How does a nanobody grip a surface where greasy and aromatic side chains lie among charged ones? That is the problem posed by this site on an outer membrane protein beta-barrel domain-containing protein from Bacteroidota: a binder must cover nonpolar patches on the strands without stranding nearby charges away from water.

Target sequence: MKKFNYTLTIALIAMFSINVSAQTETKLGGFLAYGTEIENLGIGVNAEFPIADNFTISPALIYYLPKDESGINISWFEVNANANYYFLAEDNIDVYGIAGLNYSSVKVDYDDAFGGFGGSYSASDGRIGLNIGGGANFNLSGNITPFAELKYVVIDGGQLVIAGGVKFNI

Starting nanobody: QWQLVESGGGLVQAGGSLRLSCTASGFDSPILFEGWYRQTAGNEREWVAFIDSRDSTGYADSVKGRFTISRDNAKNTVYLQMNSLKPEDTAVYYCAAVLVLRPELSWGQGTPVTVSS

Co-folded model of the target and the binder:
Amino acid sequence: MKKFNYTLTIALIAMFSINVSAQTETKLGGFLAYGTEIENLGIGVNAEFPIADNFTISPALIYYLPKDESGINISWFEVNANANYYFLAEDNIDVYGIAGLNYSSVKVDYDDAFGGFGGSYSASDGRIGLNIGGGANFNLSGNITPFAELKYVVIDGGQLVIAGGVKFNI
Amino acid sequence: QWQLVESGGGLVQAGGSLRLSCTASGFDSPILFEGWYRQTAGNEREWVAFIDSRDSTGYADSVKGRFTISRDNAKNTVYLQMNSLKPEDTAVYYCAAVLVLRPELSWGQGTPVTVSS
């Protein structure tokens, strides 16, 4: 009876001791993005905050390069609030799934015939949608972690966003 | 597949009136910005009027006081009421719009307007 209890106790301790978190540091990042529906490049920043074993919260902003057409300037941006779940942690690569919220907005700036000296006018509106995707961190020695992400924005009109950049431990 | 559909063009005598319509169909996204442009042969398209999602409007000097732009969001339609028409208003009229979640300017096919003297 005692030997059996010690064996179960050791096995239970060993099972709990195997849990290793892949992500324990806060990170800040900068990246380039490509939106496949808007067909344009963007620049972005993100942060990544550990909240539990293998879970992080990652806010992000993306500004896409504006387009000029027929006297108007059209620009697109995103505000993202993602949860990242790390399901693979290896010496050289960590892989995660993405689920989150997306606010996508379009802004139109146009010249007003009444105020050509500085009388620009703008209108904007947007939609809330969902992010679903995945990413990878490429573990190098040092403080810099290259990463890549692929996400699908579930929104009216929907698009795939491809991103790549670097994250810094802070 | 969505598209912009213009209607309401035609032949009218000077001093008359026409109402142009621009309807976004095939995708029910609100119009963020809509502009009317017009083009005569051999010239670039010129801006005529705009309306945005906040009901802000603007008009080219050549049409102020004669043209009125309005919208019906339930129908995803923008109207251009053209009164006191002049022969100089003769052109092909195009609507162009930016829809929410469609961040590029989209054009209709054009509707010809002829104002006879």

All structures and binding effects here are a model's predictions, plausible but unmeasured. Residues are numbered sequentially along each chain, without an antibody numbering scheme. Each mutant is made from and compared with the reference, the best design so far, and every mutation is in the binder.

Is predicted binding increased, decreased or unchanged by S53F, in CDR2?

Result: Decreased. S53 only grazes target A123, and with phenylalanine there the binder cannot be placed reliably. The ring may be too bulky, but there are no dependable contacts to confirm this.

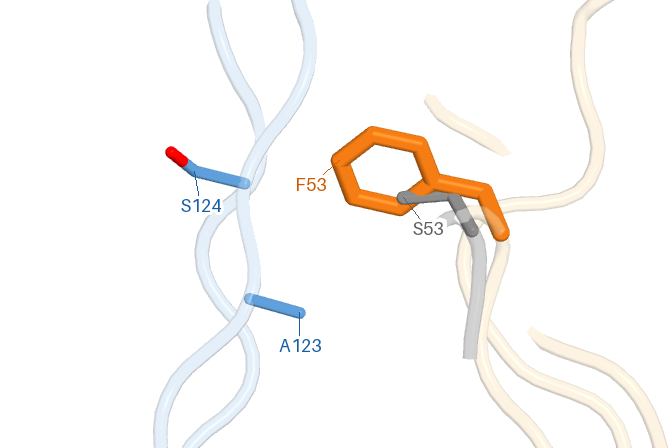
S53F beside target A123 and S124, with the old side chain gray, the new one orange and target residues blue. Here and below, any dashes link polar atoms that lie close in one sampled model; the text follows the consensus of the predictions, so the two can differ.

What would you expect from S56Y, also in CDR2?

Result: Expect stronger binding, probably. Serine has no consistent partner, whereas tyrosine rests against target Y121, plausibly burying aromatic surface. Binder R102 also gains a salt bridge to target E37. This mutant becomes the reference.

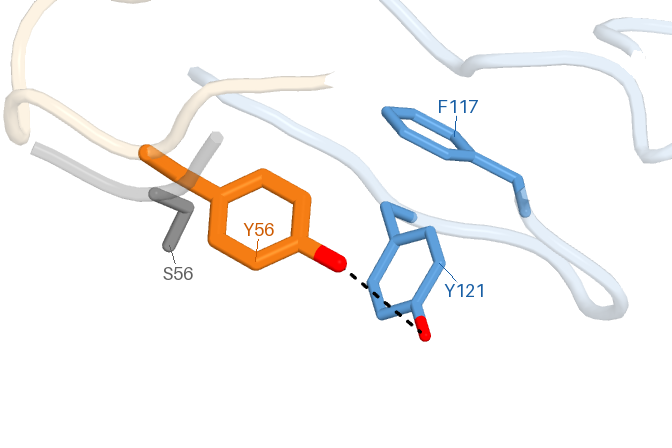
S56Y with target F117 and Y121.

Is P30W, in CDR1, tolerated without loss of predicted affinity?

Result: No, predicted affinity falls. Proline lies against target R127, while tryptophan contacts and hydrogen-bonds to target D125. The new bond apparently cannot offset losses elsewhere: binder W47, R102 and P103 part from target F117, E37 and V106, respectively.

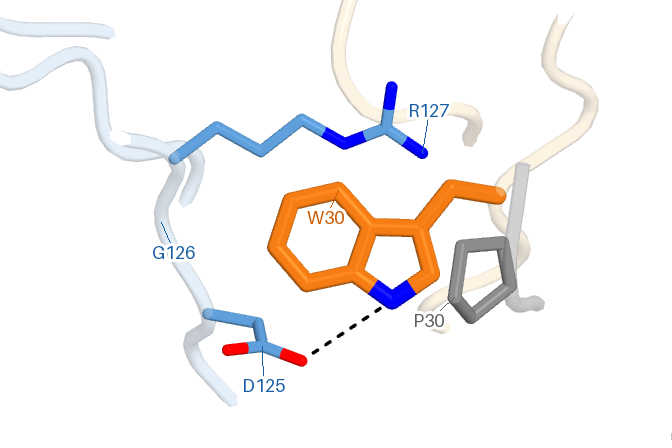
P30W with target D125, G126 and R127.

Does D52P, in CDR2, increase modelled binding, decrease it or leave it unchanged?

Result: Decreased. D52 hydrogen-bonds to target Y110 and touches target A123, and the mutant has no reliable binding arrangement. Proline cannot supply that side-chain bond and restricts the backbone, either of which could matter.

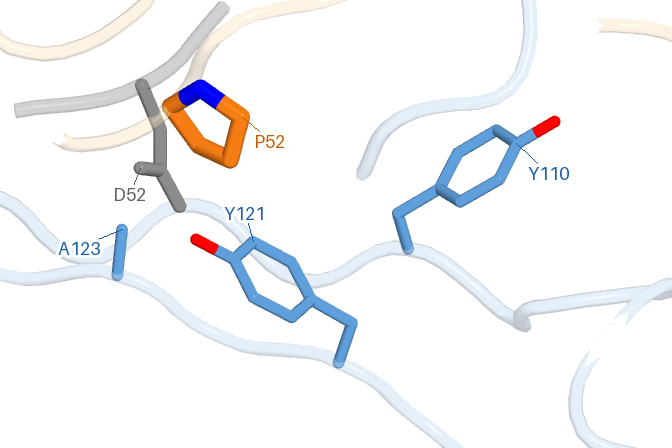
D52P with target Y110, Y121 and A123.

What would you expect if S53G were applied to CDR2?

Result: Expect roughly unchanged binding, so the reference stays. Binder positions 52 and 53 lose touch with target A123, and binder R102 loses its salt bridge, suggesting that these contacts count for little here.

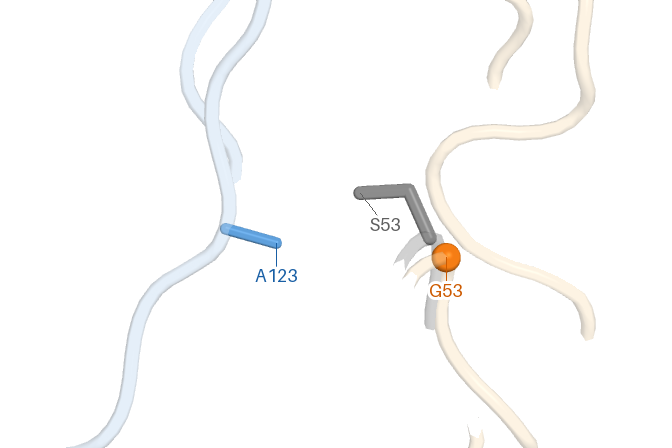
S53G beside target A123.

Can CDR1 accept F33L without losing predicted affinity?

Result: Yes, predicted affinity is about the same, and the reference stays. Phenylalanine contacts target I72, V108, Y110 and F114, while the smaller leucine only brushes V108. Gains elsewhere may compensate, including a backbone hydrogen bond between binder D28 and target G157.

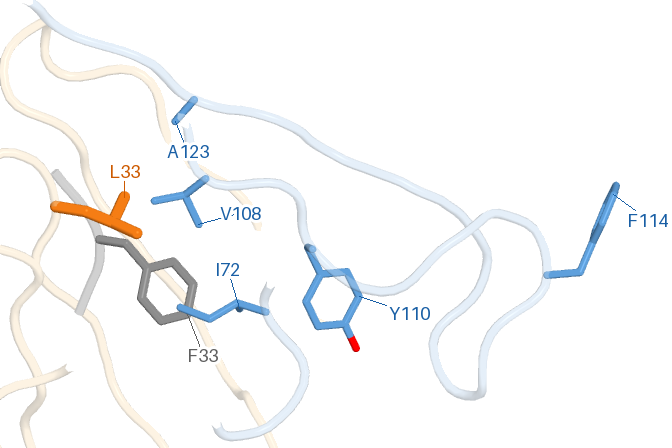
F33L with target I72, V108, Y110 and F114.

How would you classify the effect of P103W, in CDR3, on computed binding?

Result: Essentially unchanged, and proline stays. Tryptophan keeps target I38 and W76, gives up V106 and reaches Y64, K67 and S75, while binder R102 loses its salt bridge. The wider reach brings no net benefit.

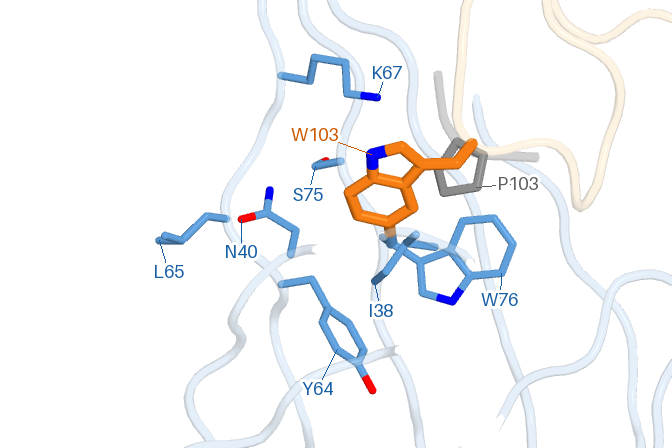
P103W with target I38, Y64, K67, S75 and W76.

What should you expect from L105K, in CDR3?

Result: Expect much weaker binding. Leucine sits against target E69 and I72, and the lysine mutant cannot be docked with confidence. Although a nearby glutamate might seem to invite a positive charge, nonpolar contact probably matters more here.

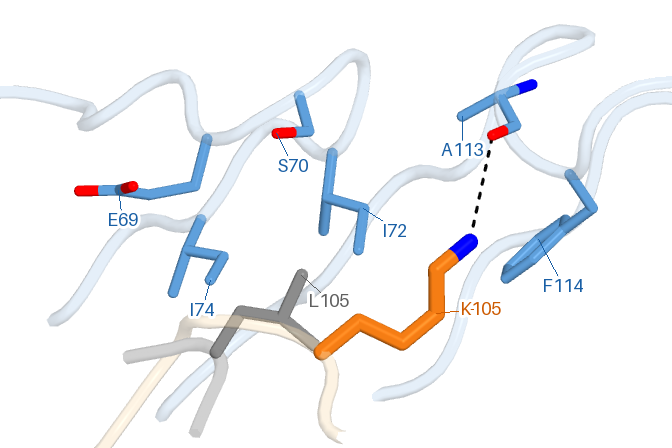
L105K with target E69, S70, I72 and I74.

Is F33W, in CDR1, tolerated without loss of modelled affinity?

Result: Yes, and modelled affinity even improves. Tryptophan retains target I72 and V108 and trades Y110 and F114 for Y121. Binder D52 also meets target Y121, while binder Y56 loses it in this model. The larger ring may help by linking the aliphatic patch to that tyrosine. This mutant becomes the reference.

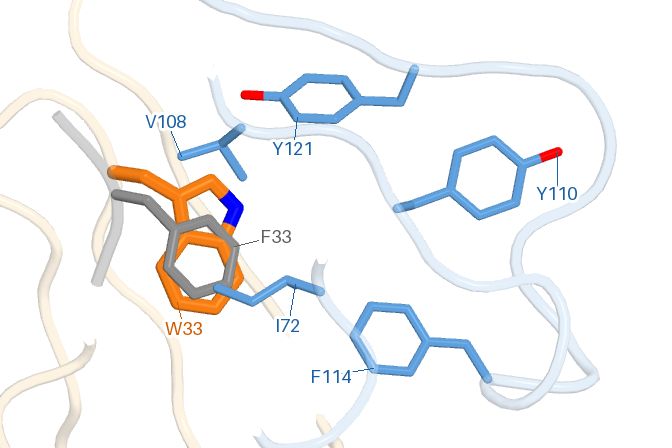
F33W with target I72, V108, Y110, F114 and Y121.

Is predicted binding increased, decreased or unchanged by L101S, in CDR3?

Result: Increased, and the mutation is carried forward. Leucine contacts target W76, R127, I155 and D156, whereas serine only skims W76 and D156, and binder R102 loses its salt bridge. These losses do not explain the gain, though a small polar group may leave the target's charges better hydrated.

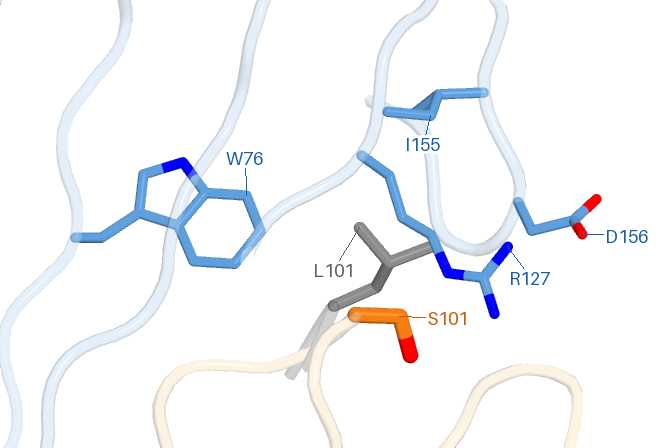
L101S with target W76, R127, I155 and D156.

What would you expect from G58A, in CDR2?

Result: Expect stronger binding, probably, making this the new reference. Both residues make only glancing contact with target F117, so the contacts offer no explanation. Alanine may steady the backbone.

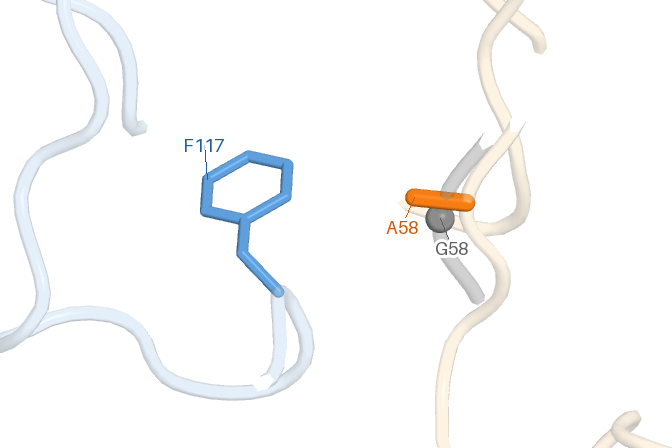
G58A beside target F117.

Can CDR2 accept F50Y without losing predicted affinity?

Result: No, predicted affinity drops sharply. Phenylalanine lies against target F117 and Y121, but tyrosine meets target Y110 instead. Binder W33 and D52 also leave target Y121 for Y110, with D52 switching its hydrogen bond. One added hydroxyl seems to reorganize the whole aromatic cluster.

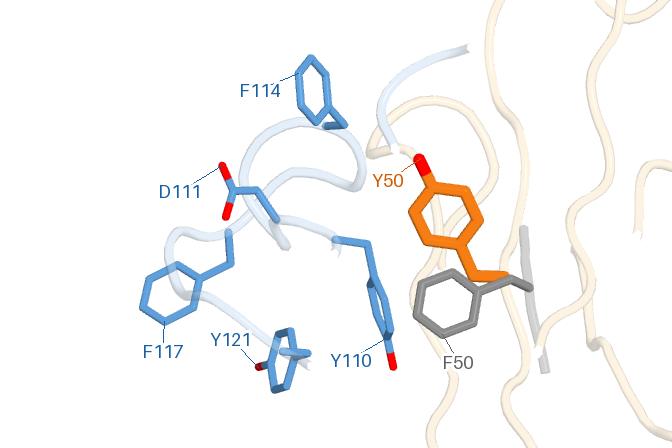
F50Y with target Y110, F117 and Y121.

How would you classify the effect of R102Y, in CDR3, on modelled binding?

Result: Decreased. In the current reference, arginine again pairs with target E37. Uncharged tyrosine rests on target G157 instead, and binder L105 loses its backbone hydrogen bond to target E69. Both losses may contribute, since other mutants shed the salt bridge without penalty.

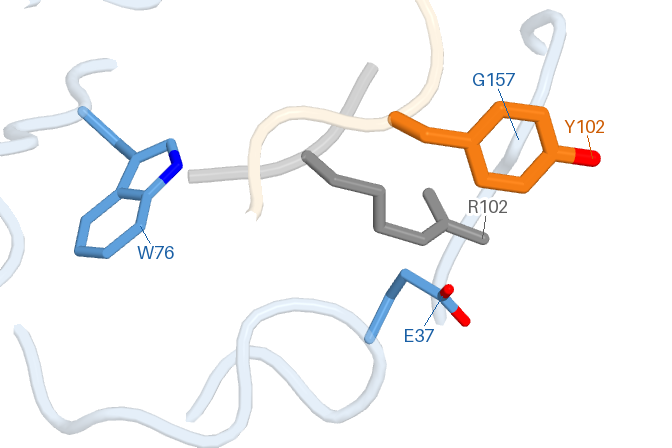
R102Y with target E37, W76 and G157.

What would you expect if P103I were applied to CDR3?

Result: Expect far weaker binding. Isoleucine keeps target I38 and adds N40, K67, I74 and S75, but loses W76. Binder V100 also leaves target G126, though binder W107 gains a hydrogen bond to target E69. Proline and the tolerated tryptophan both touch target W76, so that contact may be the important one.

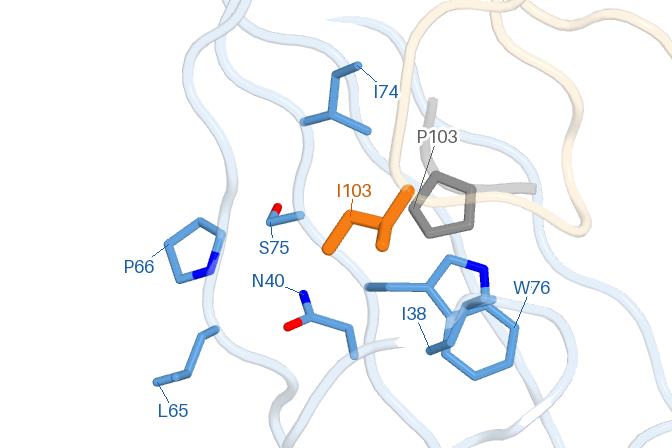
P103I with target I38, N40, I74, S75 and W76.

Is Y56S, in CDR2, tolerated without loss of computed affinity?

Result: No, computed affinity falls steeply. In the current reference, Y56 is back against target Y121, which serine scarcely reaches. Binder W33 loses that tyrosine too, and binder V100 loses target G126. The ring at position 56 probably helps hold the aromatic cluster together.

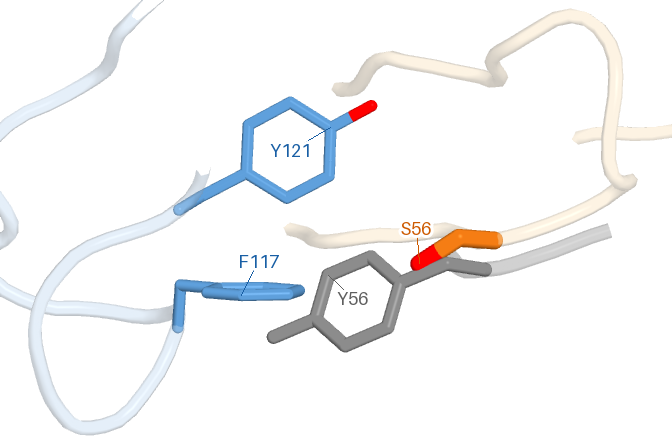
Y56S with target F117 and Y121.

The best design of the series carries F33W, S56Y, G58A and L101S, and is predicted to bind far better than the starting nanobody, with a confidently modelled interface.

Its sequence: QWQLVESGGGLVQAGGSLRLSCTASGFDSPILWEGWYRQTAGNEREWVAFIDSRDYTAYADSVKGRFTISRDNAKNTVYLQMNSLKPEDTAVYYCAAVLVSRPELSWGQGTPVTVSS

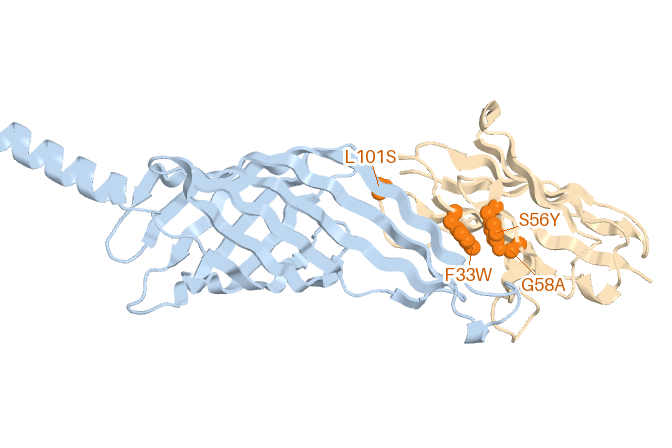
The whole final complex, with the target pale blue, the binder pale orange and the side chains that differ from the start as orange spheres.

What does this target want from a binder? The predictions favor an aromatic cluster around target Y121, built from binder W33, F50 and Y56, with a hydrogen bond from binder D52. They also favor nonpolar cover for the strands: binder L105 against target I72, and binder P103 against target I38 and W76, where tryptophan is tolerated too. At the margins they prefer alanine at binder position 58, a small polar serine at 101, and arginine at 102 within reach of target E37.

Binder L32, V98 and V100 cover the patch around target V106 and V108, and the framework's Y37 and W107 meet target S70, although no mutant tests these positions.

The predictions weigh most heavily against lysine at binder position 105, an added hydroxyl at 50, isoleucine at 103 and loss of the ring at 56. They also disfavor bulky rings at 30 and 53, proline at 52 and tyrosine at 102. Throughout, which target residues a side chain reaches appears to matter more than how many.